# An antibody Fv modelled against a DUF6908 domain-containing protein

Target sequence, from Halobacteria and possibly one domain of the protein: MVKFRNIITSIVSQHGESIDSEFYLDIESDSDEIMDLSIERHGDELTICQYYLQRGDLMRDPEIRFRVESDGEWTPIAYRIDALNAYEYSTEGLDIDDVLETWAENLRSQGFLDS

Starting heavy-chain and light-chain variable domains: VH: EVKLEESGGGLVQPGGSMKLSCAASGFTFSDNSMDWVRQSPEKGLEWVAEIRSKAKNYAIHYAESVKGRFTVSRDDSKSSVYLQMNSLRAEDTGIYYCSGQGFLYWGQGTLVTVSA VL: QVVLTQSPGIMSASPGEKVTITCSASSSVFIVYWFQQKPGTSPKLWIYSTYFRASGVPARFRGSGSGTSYSLTISRMEAEDAATYYCQQIVYDPPTFGGGTKLEIK

Co-folded model of the target and the binder:
Amino acid sequence: MVKFRNIITSIVSQHGESIDSEFYLDIESDSDEIMDLSIERHGDELTICQYYLQRGDLMRDPEIRFRVESDGEWTPIAYRIDALNAYEYSTEGLDIDDVLETWAENLRSQGFLDS
Amino acid sequence: EVKLEESGGGLVQPGGSMKLSCAASGFTFSDNSMDWVRQSPEKGLEWVAEIRSKAKNYAIHYAESVKGRFTVSRDDSKSSVYLQMNSLRAEDTGIYYCSGQGFLYWGQGTLVTVSA
Amino acid sequence: QVVLTQSPGIMSASPGEKVTITCSASSSVFIVYWFQQKPGTSPKLWIYSTYFRASGVPARFRGSGSGTSYSLTISRMEAEDAATYYCQQIVYDPPTFGGGTKLEIK
């Protein structure tokens, strides 16, 4: 979780926004080999998504929505993979720390965070 | 627990017809696309057909090798998908799997043998 | 259509050995899926979206890659890992599978 929170916060700052304010970022990869990244903050909810287009349909892979708690912790409350028609939701939080750790490593290696 | 069970396979002569069925349980069938995939020693795994959900207007897609000969259909009230196979050829021989919720769930497969 | 070429076609590995299986695409895709199949059984989703282990998949399995070059790695081979592994792309029509890699325990 900490790695993921830190890399997302850094990417958002790199694009001139603050993680704690209202924003929508649609970040195109420099490479045609990597899915584009979107990050949206609305109220206390933060949505991070990588996606591709299939027959004109937007395919989220994955999309994760967080509730940002008053203490600054991020609670993952929704998880979606469109190609598998997979959707999980819990107001108590999802047990997906393994996914988040993997995704944080991938975002760095994919070049979304440059020095 | 998700279960997919194919049936209807067997031996058939070239030019013959056969209908496969797949009964599903343990997930919301009507919200999901269903696929047929076949497997043979010569060609490995080969996607055959897709039928999408009601929300996607039951859109149907076929592999080029089966267009005009195979017809996929579904009955949401029975949580079932079907594959009508006509004008069968020796190269259609293989194990036929149904797959649900994308390619997340697979049945055990049913063997189709097309032989003179 | 996108052709997926797996290498090697067959290999053996000793317990504890690191194993790498590759999947090369004829044109760029964003993601691949990996399936494990044991004799007499159907394929099982093993890795989805290039990187993520399906439920119940041991942590020794790791997927990687982008564009046209993808890999499945087992950090330490175990006897239960002996199986045939297939990659798949679903981004472009039609969905296509690799030819498979048969992994044997030595």

The site spanned target strands bearing Y52, Q54, D57, D61, Y79 and I81, loops bearing D32 to M35, R55 and A83 to N85, and a helical flank from D98 to Q110. Numbering is sequential along each chain, and residues without a chain label belong to the target.

All structures and outcomes were computed, and none was confirmed by experiment. Each trial was built on and compared with the best design so far, called the parent sequence.

## The light-chain loops over Y52 and D61

Trial 1 replaced light-chain I with P at position 31, in CDR-L1: a probable large impairment of target binding. The isoleucine had packed against Y52, whereas the proline variant could not be placed confidently. Proline restricts the backbone and may have distorted the loop.

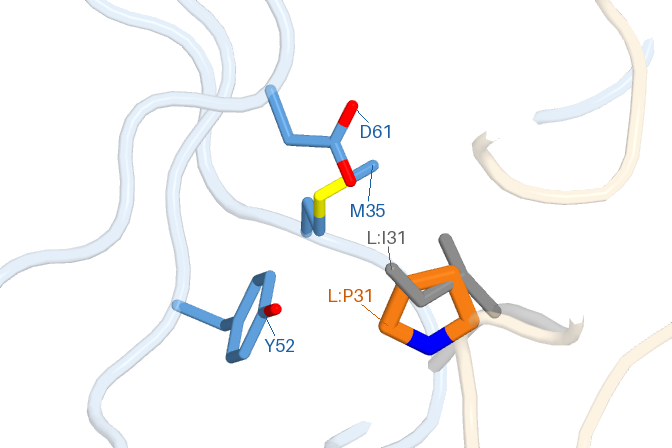
Light-chain I to P at position 31 near target M35, Y52 and D61, with the old side chain gray, the new one orange and the target blue. These views use one predicted model apiece and draw its polar contacts as dashes; the text goes by what most predictions agree on, which may be fewer bonds.

Trial 2 combined heavy-chain N to S at position 32 and G to S at 102 with light-chain Y to H at 48 and S to Y at 49, and was expected to lower affinity sharply. The binder shifted, losing hydrogen bonds from heavy-chain N32 to N85 and light-chain Y48 to Y79. Light-chain H48 took over bonding to D61, while the bulky light-chain Y49 lay against M35 and Y52. No single cause was isolated.

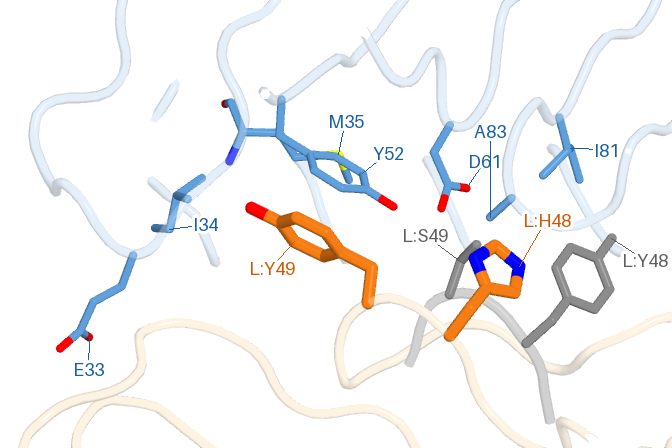
Light-chain Y to H at position 48 and S to Y at 49, with target M35, Y52, D61 and I81.

## The CDR3 loops beside Q54 and A83

For trial 3, light-chain I to K at position 90, the model expected binding to rise. The CDR-L3 backbone kept its hydrogen bond to Q54, and the lysine added one to the backbone of A83. Its long, amine-tipped side chain presumably reached an acceptor that isoleucine could not use. This variant became the parent sequence.

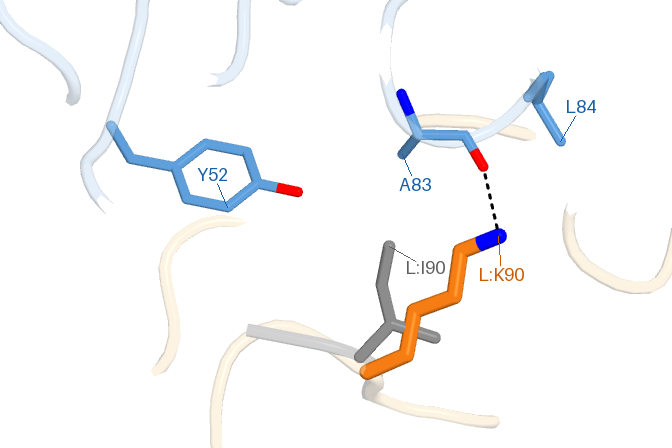
Light-chain I to K at position 90, with target Y52, A83 and L84.

Trial 4 replaced heavy-chain G with R at position 102, in CDR-H3: a probable large impairment. The glycine had only grazed A83 and L84, whereas arginine hydrogen-bonded to Q54 and packed on A83. These added contacts did not explain the outcome, although a large cation may have been hard to accommodate in the region that light-chain K90 also reached.

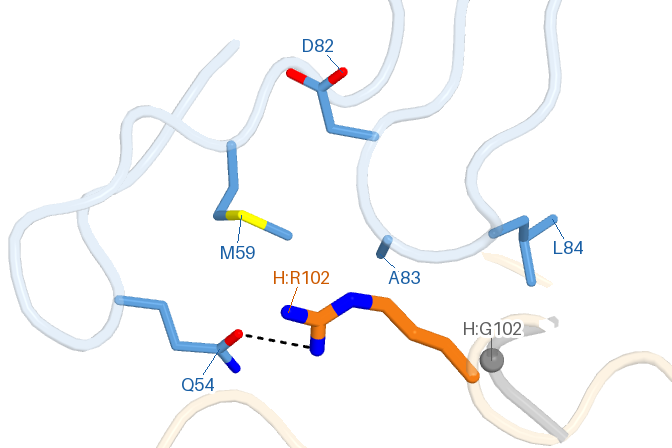
Heavy-chain G to R at position 102, with target Q54, A83 and L84.

## The patch around Y52 and the adjoining loops

In trial 5, light-chain F to P at position 30, F to Y at 52 and V to T at 91 were together expected to lower affinity. Light-chain P30 still met Y52 but gave up the phenylalanine's packing on E33, I34 and M35. The light-chain tyrosine at 52 kept the contacts with V99 and T102. Backbone hydrogen bonds from light-chain positions 90 and 91 to Q54 disappeared, which may have contributed.

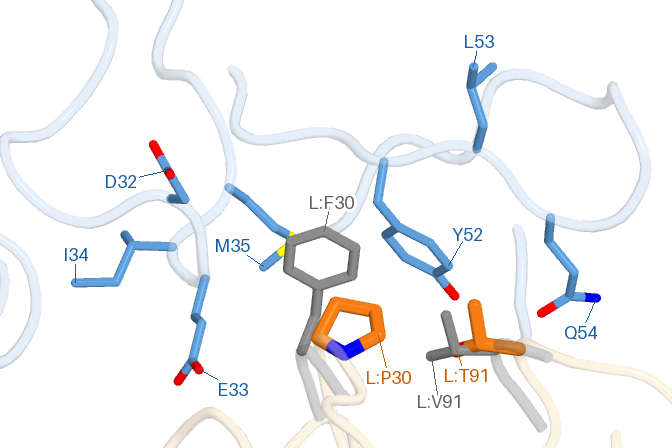
Light-chain F to P at position 30 and V to T at 91, with target E33 to M35 and Y52 to Q54.

For trial 6, light-chain F to Q at position 30, I to T at 31, Y to F at 51 and V to Y at 91, the model expected binding to rise. Light-chain Y91 packed on both Y52 and Q54 and hydrogen-bonded to the L53 backbone, its ring plausibly covering the strand better than valine. Light-chain Q30 and T31 made less contact than their predecessors, and light-chain F51 stayed against N106. The unchanged light-chain F52 gained packing on P62 and W103. Credit could not be divided, and all four replacements entered the parent sequence.

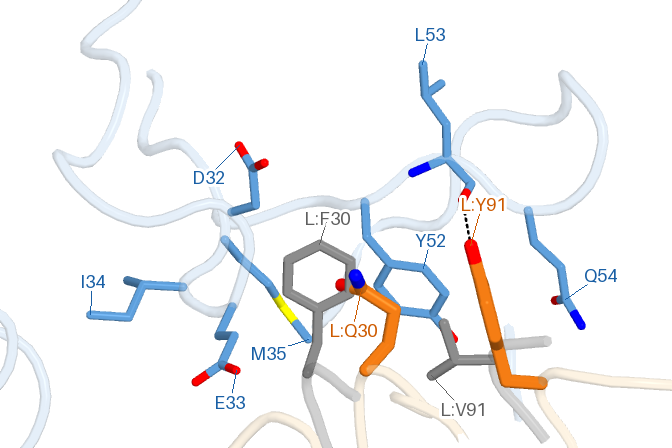
Light-chain F to Q at position 30 and V to Y at 91, with target D32 to M35 and Y52 to Q54.

Trial 7 replaced heavy-chain G with S at position 102: probably no real change in binding. The serine rested against L84, which glycine had scarcely reached. A small side chain thus seemed tolerable where arginine had been costly, but the parent sequence retained glycine.

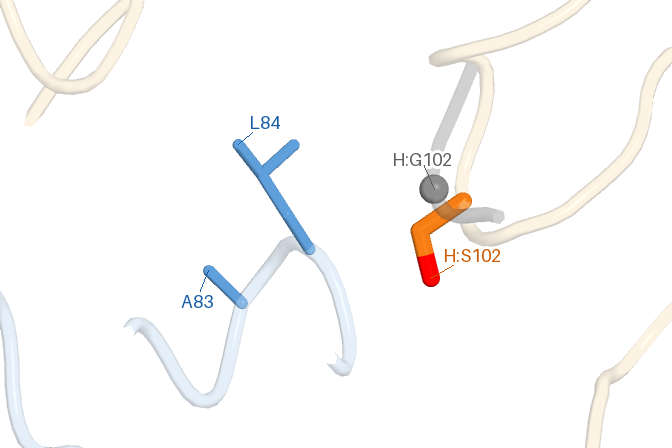
Heavy-chain G to S at position 102, with target A83 and L84.

In trial 8, light-chain Y to K at position 91 was expected to lower affinity greatly. Lysine still touched Y52, but the packing on Q54 and the hydrogen bonds to L53 and Q54 were gone. A flexible, charged chain apparently could not substitute for the flat ring, which suggested that this tyrosine had mattered in trial 6.

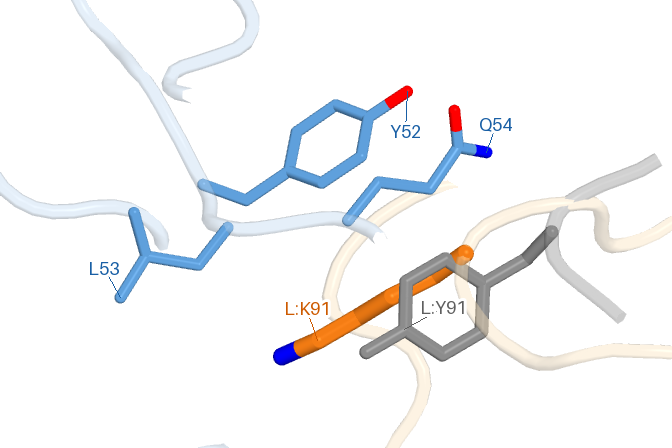
Light-chain Y to K at position 91, with target Y52, L53 and Q54.

## CDR-L2 and its neighbours around D61

For trial 9, heavy-chain Q to A at position 101 with light-chain S to R at 49 and Y to F at 91, the model expected binding to fall steeply. No reliable arrangement of the complex emerged. The replacements removed the glutamine that bonded to the N85 backbone, the serine that bonded to D61 and the tyrosine's hydroxyl, so the cost of each remained unknown.

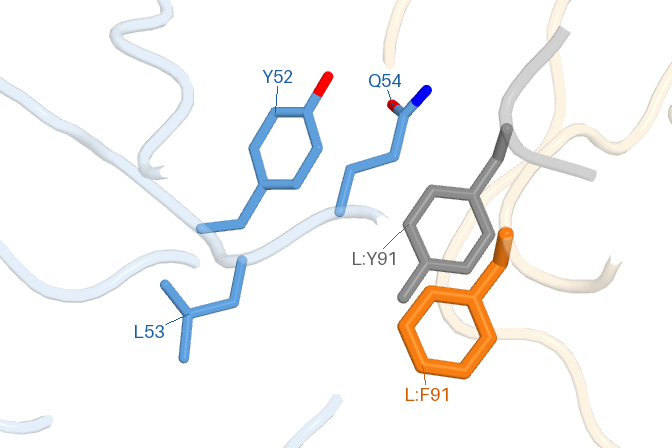
Light-chain Y to F at position 91, with target Y52, L53 and Q54.

Trial 10 replaced light-chain Y with M at position 33, Y with E at 48, F with L at 51 and R with S at 53: a probable large impairment. The binder's placement was again uncertain. In the parent sequence, light-chain Y48 had bonded to Y79 and covered I81 and L84, light-chain F51 had met N106, and light-chain R53 had paired with D98. Losing these partners while putting a carboxylate beside hydrophobic residues was a plausible explanation.

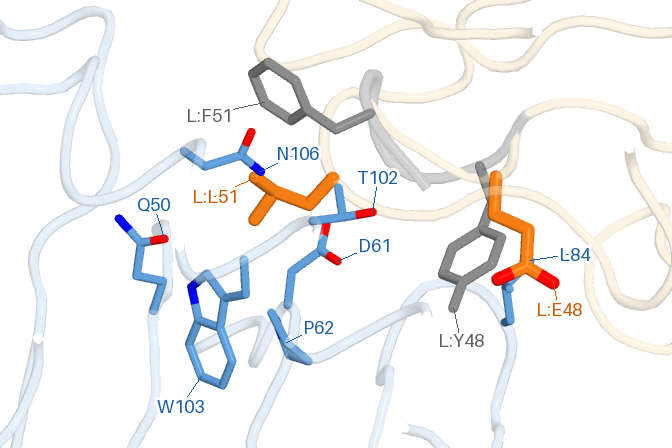
Light-chain F to L at position 51 and Y to E at 48, laid onto the parent's pose, with target D61, P62, L84 and N106.

In trial 11, light-chain S to T at position 49, D to E at 93 and P to L at 95 were expected to raise affinity. Light-chain T49 packed against D61 in place of the serine's hydrogen bond. Light-chain position 93 lost its salt bridge to R55, which both new CDR-L3 residues merely brushed, and light-chain Y91 lost its hydrogen bonds. However, heavy-chain E50 now paired with R55, and heavy-chain R52 and K56 with D57. Any benefit may therefore have come indirectly, through better seating of the heavy chain. All three replacements were carried forward.

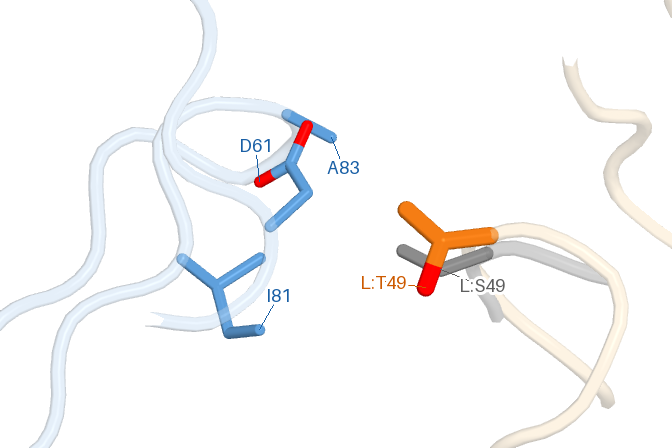
Light-chain S to T at position 49, with target D61, I81 and A83.

## The stretch from D32 to R55

For trial 12, light-chain Q to F at position 30, F to Y at 51 and Y to V at 91, all returns to starting residues, the model expected binding to fall. Light-chain F30 regained packing on I34 and M35 but lacked the glutamine's hydrogen bond to the D32 backbone, and light-chain Y51 added a bond to Q110. Light-chain V91 hardly reached Y52 and Q54, consistent with a preference for a ring there.

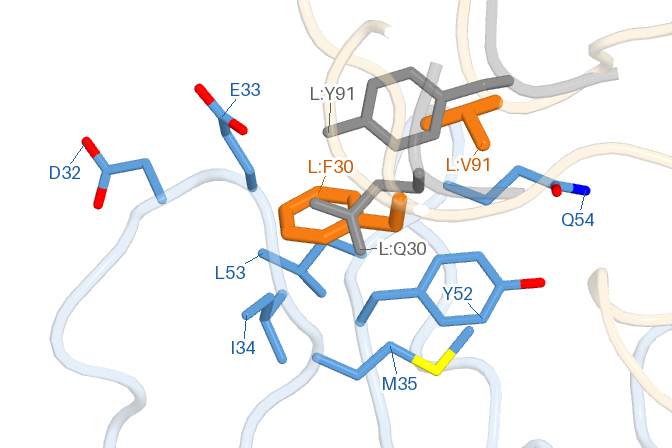
Light-chain Q to F at position 30 and Y to V at 91, with target D32 to M35 and Y52 to Q54.

Trial 13 combined heavy-chain G to L at position 102 with light-chain Q to H at 30, Y to F at 48 and K to S at 90: a probable large impairment. Heavy-chain L102 pressed on Q54 and R55, and light-chain H30 left D32 and Y52 for E33. The shorter side chains at light-chain positions 48 and 90 lost their hydrogen bonds to Y79 and A83, respectively. Heavy-chain D31 and N32 also released N85, so the damage may have been spread across the interface.

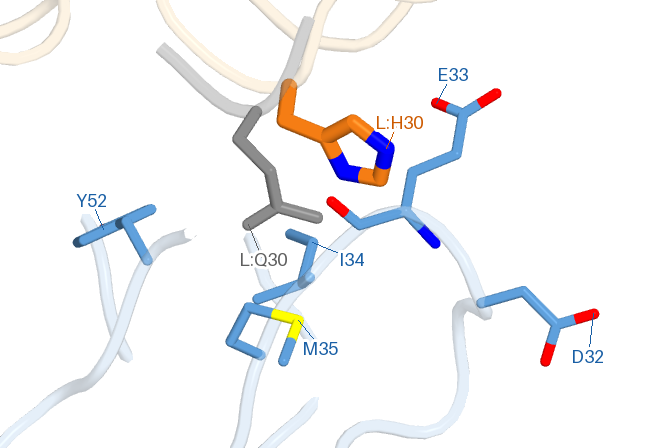
Light-chain Q to H at position 30, with target D32, E33 and Y52.

In trial 14, heavy-chain E to Y at position 50 with light-chain F to L at 52 and Y to R at 91 was expected to lower affinity substantially. Heavy-chain Y50 packed on R55, whose salt bridge passed to heavy-chain D35. Light-chain L52 kept P62 but lost V99, T102 and W103, and light-chain R91 left Y52 and Q54 to pair with D32. The new salt bridges apparently did not compensate for the lost aromatic packing.

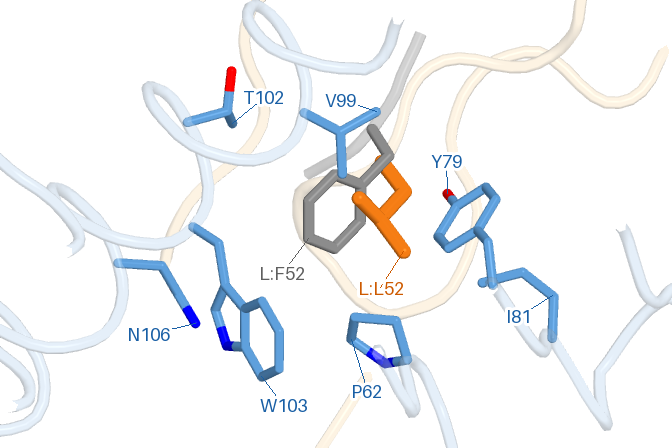
Light-chain F to L at position 52, with target P62, V99, T102 and W103.

## D61 and the helical flank

For trial 15, heavy-chain N to L at position 32 and G to V at 102 with light-chain Y to W at 33 and T to H at 49, the model expected binding to fall sharply. Heavy-chain L32 could not keep the hydrogen bond to N85, and heavy-chain V102 met Q54. Light-chain W33 packed on Y52 instead of A83, while light-chain H49 spread over M35, Y52 and D61. The added bulk may have displaced the binder, since heavy-chain Q101 and light-chain L45 both lost their hold on L84.

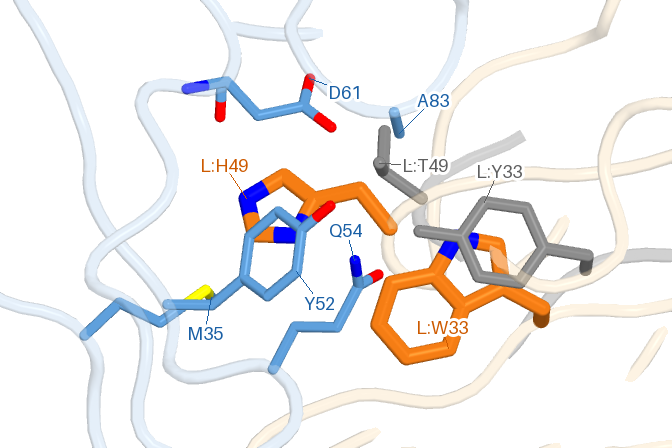
Light-chain T to H at position 49 and Y to W at 33, with target M35, Y52, D61 and A83.

Trial 16 replaced light-chain T with R at position 49: a probable large impairment. Threonine had sat against D61, but with arginine the model found no dependable binding mode. Although the charges were complementary, the space was probably too tight. This replacement might also have sufficed to explain trial 9.

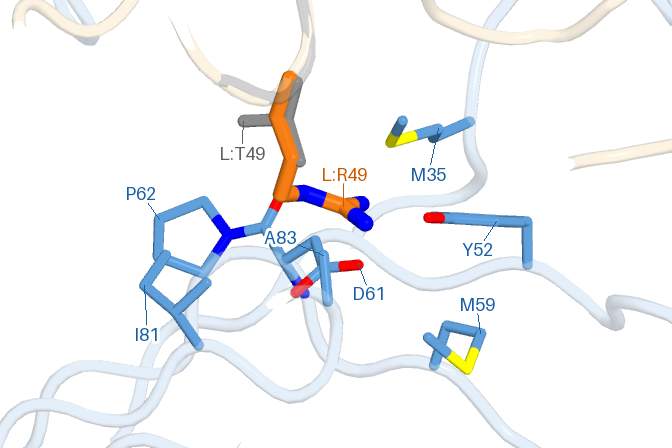
Light-chain T to R at position 49, laid onto the parent's pose, with target M35, Y52, D61 and I81.

In trial 17, light-chain F to Y at position 51, K to I at 90, Y to V at 91 and E to D at 93 were expected to lower affinity. Light-chain Y51 added a hydrogen bond to Q50, and light-chain D93 recovered its salt bridge to R55. However, light-chain I90 lacked the bond to A83, and light-chain V91 no longer packed on Q54. These losses agreed with trials 3 and 8 and probably outweighed the gains.

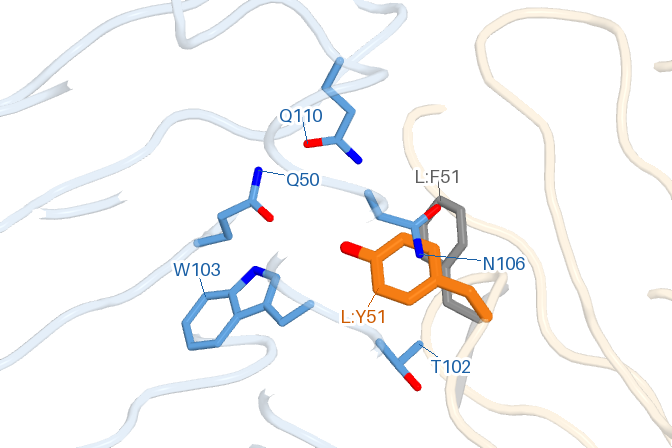
Light-chain F to Y at position 51, with target Q50, T102, N106 and Q110.

## The whole interface

The best design was that of trial 11, predicted to bind far better than the start, with a confidently modelled interface. It carried light-chain Q30, T31, T49, F51, K90, Y91, E93 and L95, and an unchanged heavy chain.

Final sequences: VH: EVKLEESGGGLVQPGGSMKLSCAASGFTFSDNSMDWVRQSPEKGLEWVAEIRSKAKNYAIHYAESVKGRFTVSRDDSKSSVYLQMNSLRAEDTGIYYCSGQGFLYWGQGTLVTVSA VL: QVVLTQSPGIMSASPGEKVTITCSASSSVQTVYWFQQKPGTSPKLWIYTTFFRASGVPARFRGSGSGTSYSLTISRMEAEDAATYYCQQKYYEPLTFGGGTKLEIK

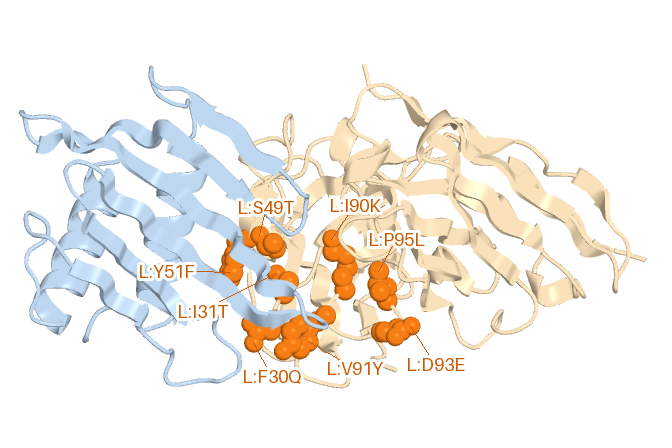
The final complex, with the target pale blue, the binder pale orange and side chains differing from the start as orange spheres.

On the evidence of single replacements, the predictions favored lysine at light-chain position 90, reaching the A83 backbone, and tyrosine at light-chain position 91, covering Y52 and Q54. They also favored small residues at light-chain position 49 (S or T, beside D61) and heavy-chain position 102 (G or S, beside A83 and L84).

Less directly, they favored keeping light-chain Y48 against Y79, I81 and L84, an aromatic ring at light-chain position 52 against the helix, and polar partners for N85 and the L84 backbone at heavy-chain positions 32 and 101. The best design also matched charges, pairing heavy-chain E50 with R55, heavy-chain R52 and K56 with D57, and light-chain R53 and R62 with D98 and E105, respectively.

The predictions disfavored proline at light-chain position 31, a basic residue at light-chain position 91, and bulk at light-chain position 49 or heavy-chain position 102, even where the larger side chain offered extra contacts or a complementary charge.